Fitting an antibody to the helical face of a PhoU domain-containing protein

How does an antibody grip a surface where acidic, basic and nonpolar side chains lie side by side? Burying a charge costs it the company of water, so each one covered needs a suitable partner. That is the problem at this largely helical site on a bacterial PhoU domain-containing protein. Every structure and every effect on binding described here is computed, not measured.

The target: MADESNVTAKEAYEIADSFAQASARMLDFRIANSNVLSDEDASKLERCEDTIDHLVVLFRGYGIRLIGAKAREAMVELQAAVDVARLTIEKINKTKKVIKIAGALVDLAVAVLAKDPKAILGAAKKVKAAA

The starting antibody Fv: VH: QITLKESGPTLVKPTQTLTLTCSFSGFSLSTPDVGVGWIRQPPGKALEWLALIDWDDDKYHTTSLKTRLTISKDTSKNQVVLTMTNMDPVDTATYYCARNGEDRGVPIWVPDIWGQGTTVTVSS VL: ELVLTQPPSVSAAPGQKVTISCSGSSSYFVKSVVSWYQQLPGTAPKLLIYDDNQRPSGIPDRFSGSKSGTSATLGITGLQTGDEADYYCGTKDINPKEVVFGGGTELTVL

The two are predicted to dock like this:
């Protein structure tokens, strides 16, 4: 049934919330490490946050409709990847690793905006690997 | 025209269970991305969100009252019911139900159209 | 755990502009969106703004919203005596999923 394979507007809004929460953990990291972050590393993190925040606005405004055979699998892996990234950023104090996770999250958010379940699955694996 | 109306007892005794019904017209909970929420306001105090039920029968409750609140719906009757156990005088408030979300992108977490409210006094 | 803080009261003369602030206590609030509600005396609240700056149909453009950092702002221009009301901000929290309202701001038009 098409409804079972499709992402609902509620689910799309929850994806936006998950990315917003991950972006909040990046902000928390920059605040907590302001004394030790180089200007370059702080700027990289801030740019990742800003990019994610802009994509979240689009997710909330337009809704994200995933359709097709892999749409449900992509949703599950997307949510799992964002959760792992958020939890890792909360616990770790390795700046270069946080930046790598942040970059992978940006790529995942772009794949979500593209509405491509295969691209989402690939980007989700990269997020999990970076974490 | 969208309307919501709260009904139920206006006076309850401490420890009793309060049951409030929201009867609404002009929309249906068979419509995706629509919900009905409950908010209360003690006299002279701020709004306090209580609970939300959506078209998909997902339910959400404020953390502080989660064990005391039950929310349910009857889509065919255009009704949502809130039950709150173990009432106490501090629960004296005006109770509102509200349609959450609408066709034009208002999020389901946002109470868009409110009922008039019903005042419930909890007293011996 | 999220607390939304508003000033208890603000006042301005008819025809003037007023702003009402809403600040959040969590980093998630920085990344979330805010709604605003007007409650005229003796009435139910009415939605004014959702998603930081969007007006539902029927809300005049003299009501505006913005959000930056830890603070959201409701702006009201061309104040009228009929704007005397309590104003609330609201947002969704995520762990757990619930709605949080601010403490309210009483607007007096002098």
């Amino acid at each position: 049934m098409a409804d079972e394979s499709n992402v609902t507007a509620k689910e799309a809004y929850e994806i936006a919330d998950s990315f917003a929460q991950a972006s909040a953990r990046m902000l928390d990291f920059r605040i907590a490490n302001s004394n030790v972050l180089s200007d370059e590393d702080a700027s990289k993190l801030e740019r990742c946050e800003d990019t994610i925040d802009h994509l979240v606005v689009l997710f909330r405004g337009y809704g994200i409709r995933l359709i097709g055979a892999k749409a449900r699998e992509a949703m599950v892996e997307l949510q799992a990847a964002v959760d792992v990234a958020r939890l890792t950023i909360e616990k770790i104090n390795k700046t270069k690793k946080v930046i790598k996770i942040a970059g992978a999250l940006v790529d995942l958010a772009v794949a979500v905006l593209a509405k491509d379940p295969k691209a989402i699955l690939g980007a989700a694996k990269k997020v999990k690997a970076a974490a | 025209q969208i309307t919501l109306k709260e009904s139920g007892p206006t006076l309850v005794k401490p420890t009793q269970t309060l049951t409030l019904t929201c009867s609404f017209s002009g929309f249906s909970l068979s419509t995706p991305d629509v919900g009905v929420g409950w908010i209360r306001q003690p006299p002279g105090k701020a709004l306090e969100w209580l609970a939300l039920i959506d078209w998909d029968d997902d339910k959400y409750h404020t953390t502080s009252l989660k064990t005391r609140l039950t929310i349910s719906k009857d889509t065919s009757k255009n009704q949502v019911v809130l039950t709150m156990t173990n009432m106490d005088p501090v629960d004296t408030a005006t109770y509102y139900c509200a349609r959450n979300g609408e066709d034009r992108g208002v999020p389901i977490w946002v109470p868009d159209i409110w009922g008039q409210g019903t005042t419930v006094t909890v007293s011996s | 755990e999220l607390v939304l803080t508003q000033p208890p009261s603000v006042s301005a003369a008819p025809g003037q502009k007023v702003t009402i602030s809403c600040s959040g206590s969590s980093s998630y609030f920085v990344k979330s969106v805010v709604s605003w509600y007007q409650q005229l005396p003796g009435t139910a609240p009415k939605l004014l703004i959702y998603d930081d700056n969007q007006r539902p149909s029927g809300i005049p453009d003299r009501f505006s919203g913005s959000k930056s950092g830890t603070s959201a702002t409701l702006g009201i221009t061309g104040l009228q005596t009929g704007d005397e009301a309590d104003y609330y901000c609201g947002t969704k929290d995520i762990n757990p999923k619930e709605v949080v309202f601010g403490g309210g701001t009483e607007l007096t038009v002098l």

Residues are numbered sequentially along each chain, not by an antibody convention. Each candidate is made from the running best, initially the starting Fv, and compared with it.

1. Is it true that swapping heavy-chain Pro107 to Met and light-chain Lys31 to Asn gives poorer predicted binding? The proline rests on target Tyr13; the lysine lies across target Ala20, Ala24 and Leu27, hydrogen-bonds to Ser23 and forms salt bridges with Glu49 and Asp53. Yes, far poorer. No reliable bound arrangement emerges. Short, neutral asparagine cannot replace those salt bridges, a plausible cause, but this pair does not separate the two swaps.

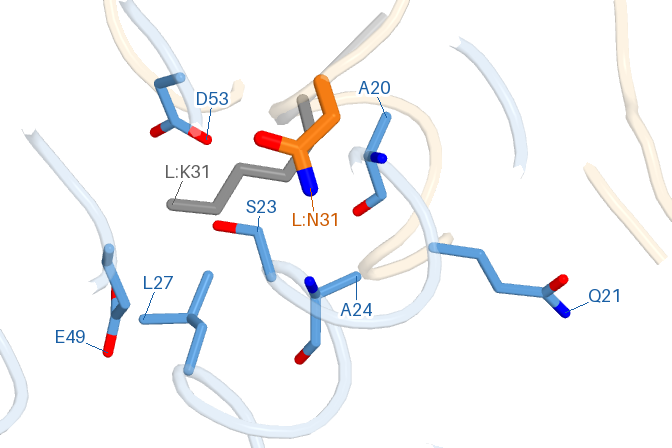
Light-chain Lys31 to Asn, with the old side chain gray, the new one orange, and target residues including Ser23, Glu49 and Asp53 blue. The close-ups each come from a single predicted structure, whose polar contacts are dashed; only those that persist from model to model count as bonds in the text.

2. Does swapping light-chain Tyr28 to Lys and Val30 to Leu reduce predicted affinity? In CDR-L1, the tyrosine hydrogen-bonds to target Asp17 and touches Gln21, while the valine meets target Leu27. Yes, it reduces it sharply. The antibody can no longer be placed with confidence. Losing the aromatic ring, crowding the valine's spot, or both could be responsible.

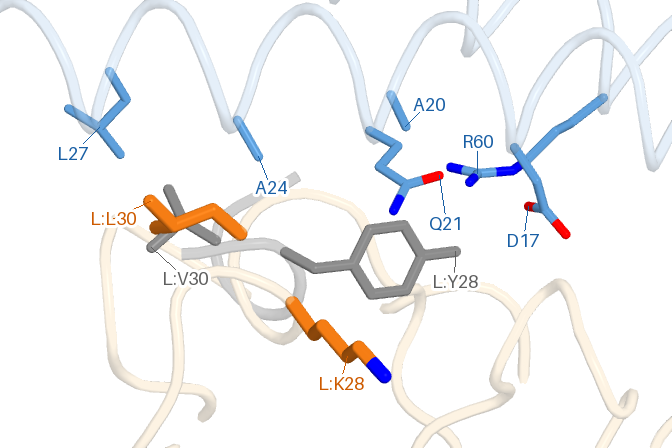
Light-chain Tyr28 to Lys and Val30 to Leu, with target Asp17, Gln21 and Leu27.

3. Should heavy-chain Asp33 to Asn with Tyr60 to Arg count as a predicted gain in binding? The CDR-H1 aspartate touches target Ala9 and hydrogen-bonds to the Lys10 backbone; the CDR-H2 tyrosine only grazes target Lys10 and Glu14. Yes, it gains, and both swaps are carried forward. Asn33 keeps the old contacts, while the new arginine sits near the like charge of target Lys10. Heavy-chain Asp56 gains a salt bridge to that lysine, heavy-chain Pro107 trades target Tyr13 for Ala9, and light-chain Tyr28 and Lys92 lose their bonds to target Asp17. Making these loops less acidic may help, but neither swap can be credited alone.

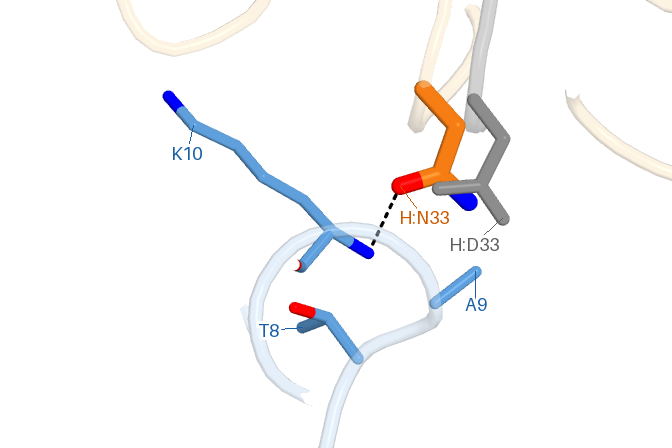
Heavy-chain Asp33 to Asn, beside target Thr8, Ala9 and Lys10.

4. Is light-chain Val33 to Gln, replacing a side chain that leans on target Arg60, predicted to bind more tightly or more loosely than the running best? Much more loosely. The modelled complex is too uncertain to show new contacts. Compact valine may suit the arginine's hydrocarbon stem better than a longer, polar amide does.

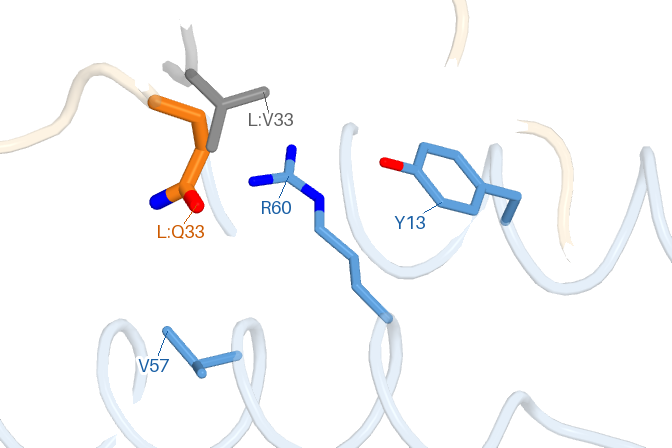
Light-chain Val33 to Gln, with target Tyr13, Val57 and Arg60.

5. Does heavy-chain Pro107 to Ser, at a CDR-H3 position now touching target Ala9, favour predicted binding or disfavour it? It strongly disfavours it. No dependable placement is found. Small, polar serine probably offers too little nonpolar surface here, and it may also loosen the loop.

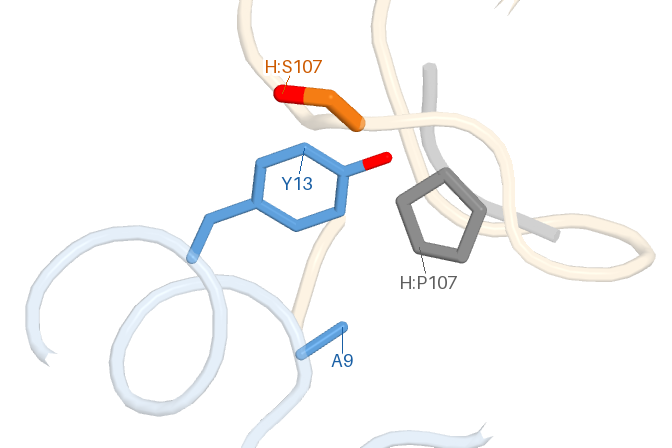
Heavy-chain Pro107 to Ser, near target Ala9 and Tyr13.

6. Suppose light-chain Lys31 to Leu is introduced alone, removing the partner of target Ser23, Glu49 and Asp53. What happens to binding? It is expected to weaken greatly. The complex has no trustworthy geometry. Leucine can supply hydrocarbon for the nearby target alanines and Leu27, so the loss suggests that lysine's reach and charged tip matter.

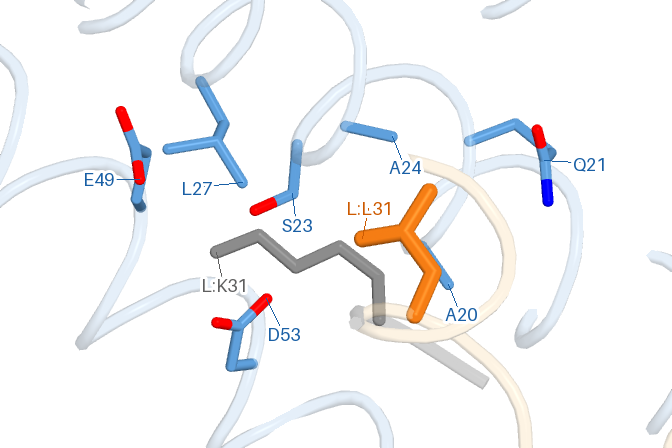
Light-chain Lys31 to Leu, with target Ala24, Leu27, Glu49 and Asp53.

7. Is it true that heavy-chain Asn33 to Gln with light-chain Tyr28 to Ala is predicted to bind more poorly? The asparagine contacts target Ala9 and the Lys10 backbone, and the tyrosine lies against target Gln21. Yes, by a wide margin. New contacts cannot be read reliably. A longer amide might miss the backbone hydrogen bond, and alanine removes a whole ring; either could explain the drop.

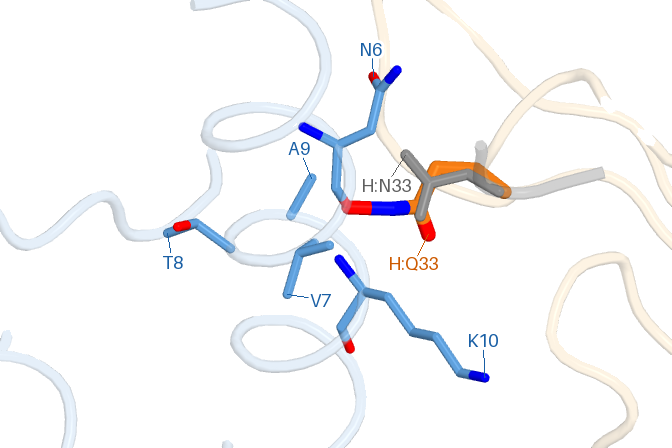
Heavy-chain Asn33 to Gln, alongside target Asn6 through Lys10.

8. Does light-chain Lys31 to Ser, shortening the side chain that reaches target Glu49 and Asp53, reduce computed affinity? Yes, severely. The antibody finds no convincing position. Polarity alone appears insufficient, since serine offers neither a positive charge for the acids nor a long stem to lay along the helix.

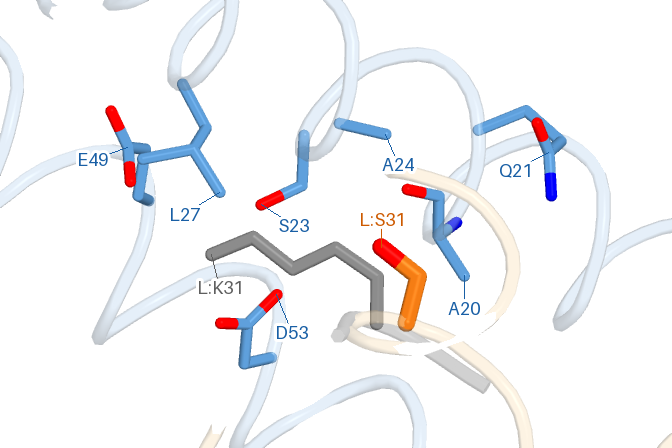
Light-chain Lys31 to Ser, with target Ala20, Ser23, Glu49 and Asp53.

9. Should light-chain Ser32 to Arg, at a position that only brushes target Arg60, be considered a predicted gain in binding? No, it is a large loss. The antibody shifts, and the new arginine hydrogen-bonds to target Asn93, outside the original site. Heavy-chain Asp54 and Asp58 lose their salt bridges to target Lys10, and heavy-chain Trp109 loses contact with it. A bulky cation beside target Arg60 may be incompatible with the earlier fit.

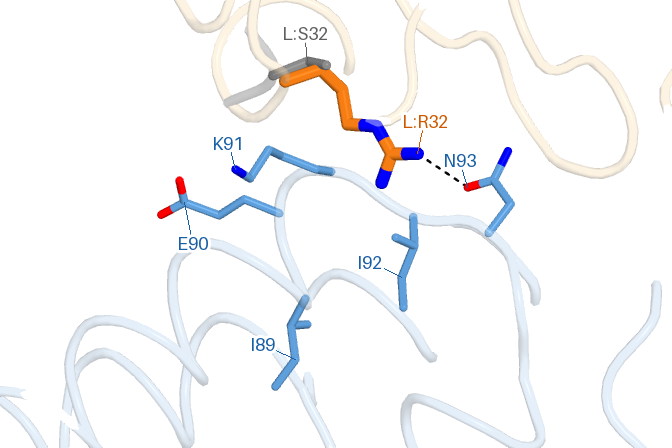
Light-chain Ser32 to Arg, with target Ile89 through Asn93.

10. Is light-chain Val30 to Phe, enlarging the residue against target Leu27, expected to bind more tightly or more loosely? Far more loosely, unfortunately. The bound structure is left uncertain. Both residues are nonpolar, so size or shape is the likely trouble, which also fits the earlier pair that put leucine here.

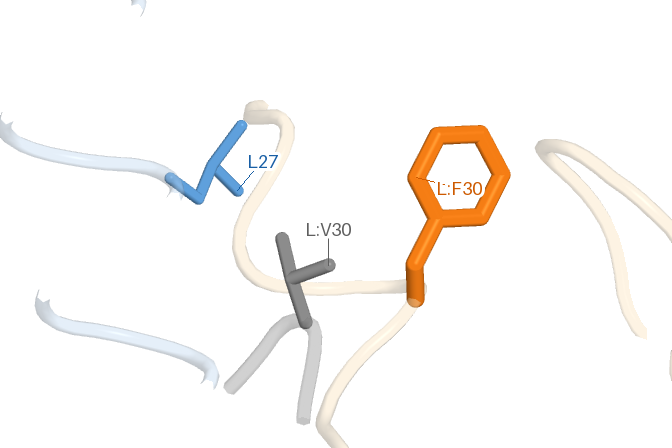
Light-chain Val30 to Phe, next to target Leu27.

11. Does heavy-chain Asp54 to Trp, replacing a CDR-H2 salt bridge to target Lys10, favour modelled binding or disfavour it? It favours it, and the swap joins the running best. The tryptophan lies against that same lysine. Heavy-chain Trp55 gains contact with target Thr8, and light-chain Lys92 recovers its salt bridge to target Asp17. With heavy-chain Asp56 and Asp58 already pairing with the lysine's charge, a ring covering its stem is plausibly worth more than another acid.

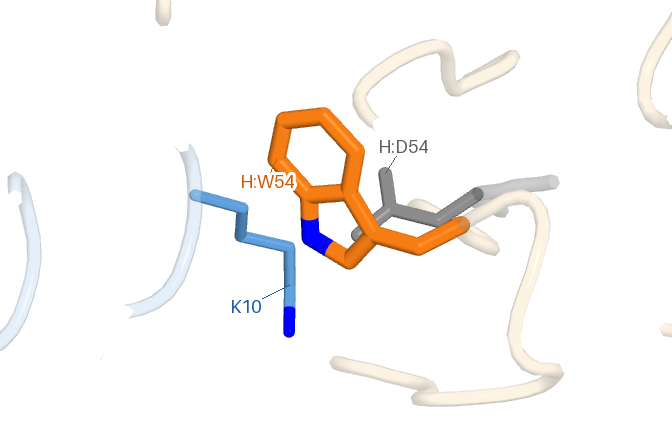
Heavy-chain Asp54 to Trp, beside target Lys10.

12. Suppose light-chain Ser27 to Tyr and Lys31 to Tyr are introduced, where the serine hydrogen-bonds to target Arg25 and Asp28 and the lysine pairs with target Glu49 and Asp53. What happens? Binding is predicted to weaken greatly. The antibody moves: Tyr27 meets target Leu27, while Tyr31 touches target Ala20 and Ala24 and makes a backbone hydrogen bond with Arg60. The rings apparently fail to repay the lost polar bonds, though each swap's share is unknown.

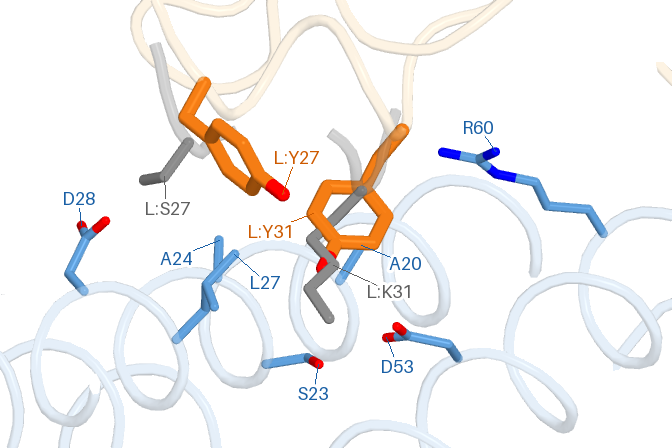
Light-chain Ser27 to Tyr and Lys31 to Tyr, with target Ala24, Leu27, Asp28, Asp53 and Arg60.

13. Is it true that light-chain Lys97 to Ser gives poorer predicted binding? This CDR-L3 lysine pairs with target Glu14 in the starting Fv but scarcely reaches it in the running best. No, predicted binding is stronger, and the swap is kept. Serine makes no lasting target contact, but heavy-chain Pro107 now touches target Ala9 and Lys10, and heavy-chain Trp109 trades target Ala9 for Glu14. The benefit seems indirect, perhaps from letting CDR-H3 settle differently.

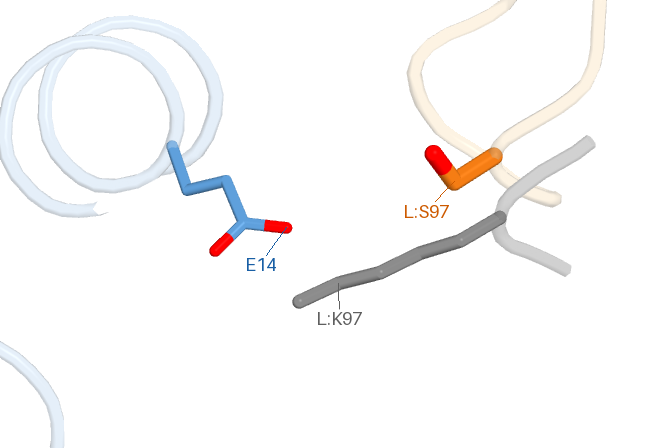
Light-chain Lys97 to Ser, with target Glu14.

14. Does heavy-chain Pro107 to Glu, replacing the ring against target Ala9 and Lys10, reduce predicted affinity? Yes, it reduces it. Glutamate touches and hydrogen-bonds to target Tyr13 instead, while heavy-chain Trp109 loses target Lys10 and Glu14. Although other contacts form, they may not cover the cost of partly burying a charge where a nonpolar ring sat.

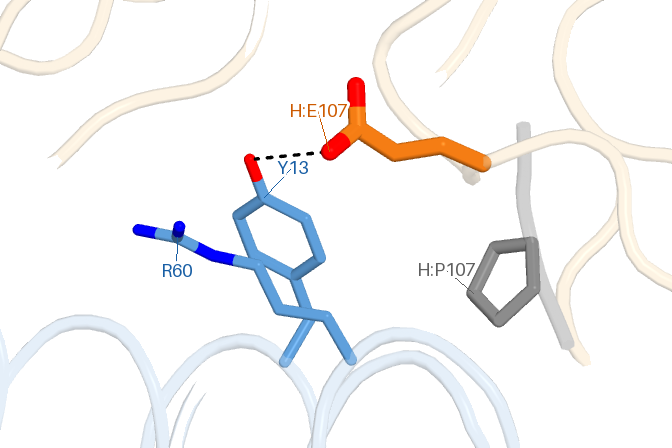
Heavy-chain Pro107 to Glu, with target Tyr13 and Arg60.

15. Should heavy-chain Pro107 to Ile, at that same contact with target Ala9 and Lys10, count as a predicted gain in binding? No, it is about neutral, and proline stays. Isoleucine keeps both contacts and adds target Tyr13, but heavy-chain Trp109 again loses target Lys10 and Glu14. These changes may cancel, and they suggest that nonpolar bulk can stand in for proline's ring.

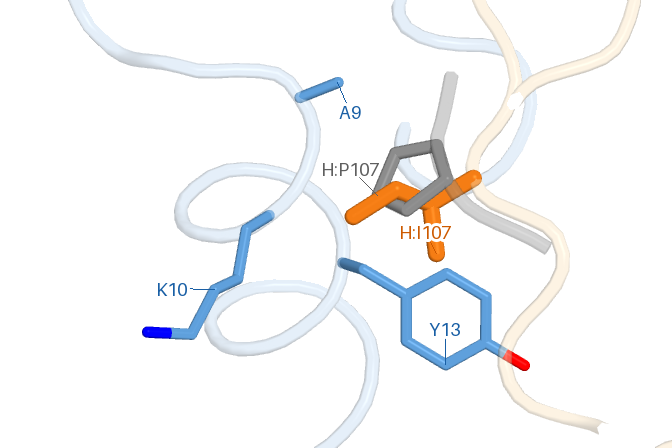
Heavy-chain Pro107 to Ile, among target Ala9, Lys10 and Tyr13.

16. Is heavy-chain Glu102 to Pro, at a CDR-H3 position with no persistent target contact, predicted to bind more tightly or more loosely? Neither; it does about as well, and the running best stands. The proline also stays clear of the target. Heavy-chain Ile108 picks up target Lys10 and Tyr13 as heavy-chain Pro107 and Trp109 release that lysine, apparently an even exchange.

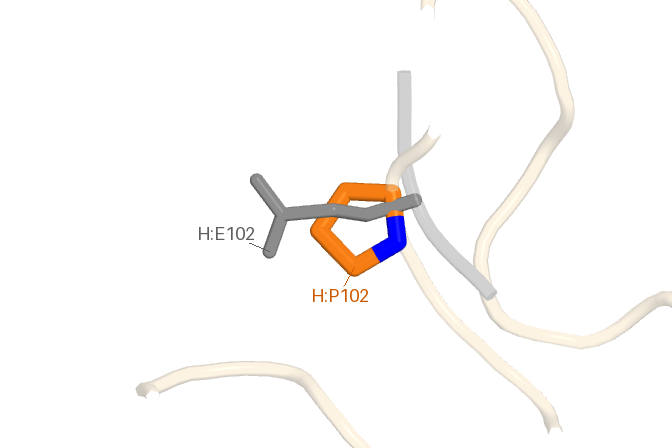
Heavy-chain Glu102 to Pro, with no target residue near enough to draw.

The overall best is candidate 13, carrying heavy-chain Asp33 to Asn, Asp54 to Trp and Tyr60 to Arg, plus light-chain Lys97 to Ser. It is predicted to bind far better than the starting Fv, and its interface is modelled with confidence.

Its sequence: VH: QITLKESGPTLVKPTQTLTLTCSFSGFSLSTPNVGVGWIRQPPGKALEWLALIWWDDDKRHTTSLKTRLTISKDTSKNQVVLTMTNMDPVDTATYYCARNGEDRGVPIWVPDIWGQGTTVTVSS VL: ELVLTQPPSVSAAPGQKVTISCSGSSSYFVKSVVSWYQQLPGTAPKLLIYDDNQRPSGIPDRFSGSKSGTSATLGITGLQTGDEADYYCGTKDINPSEVVFGGGTELTVL

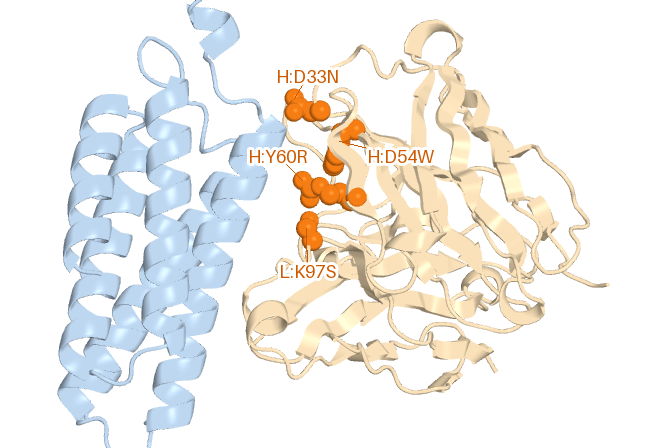
The whole final complex, with the target pale blue, the antibody pale orange and the side chains that differ from the start as orange spheres.

What, then, does this target want from a binder? On the light chain, the predictions favour a long, positive side chain at position 31, where lysine crosses a nonpolar patch to reach target Glu49 and Asp53. Around it they favour compact valines at light-chain 30 and 33 and a small residue at 32. Light-chain Ser27 and Tyr28 also make contacts worth keeping, though neither is tested alone, while serine is preferred to lysine at light-chain 97.

On the heavy chain, they favour surrounding target Lys10 with both rings and acids: Trp54, Trp55 and Trp109 cover it, Asp56 and Asp58 pair with its charge, and Asn33 holds its backbone. Heavy-chain Arg60, introduced together with Asn33, ends up paired with target Glu14. Heavy-chain 107 does best with nonpolar proline or isoleucine.

The predictions argue against removing the charge of light-chain Lys31, enlarging its neighbours at 30, 32 and 33, or putting serine or glutamate at heavy-chain 107. Every candidate that alters CDR-L1 fares far worse, so they favour preserving that loop and refining the surroundings of target Lys10 and Glu14.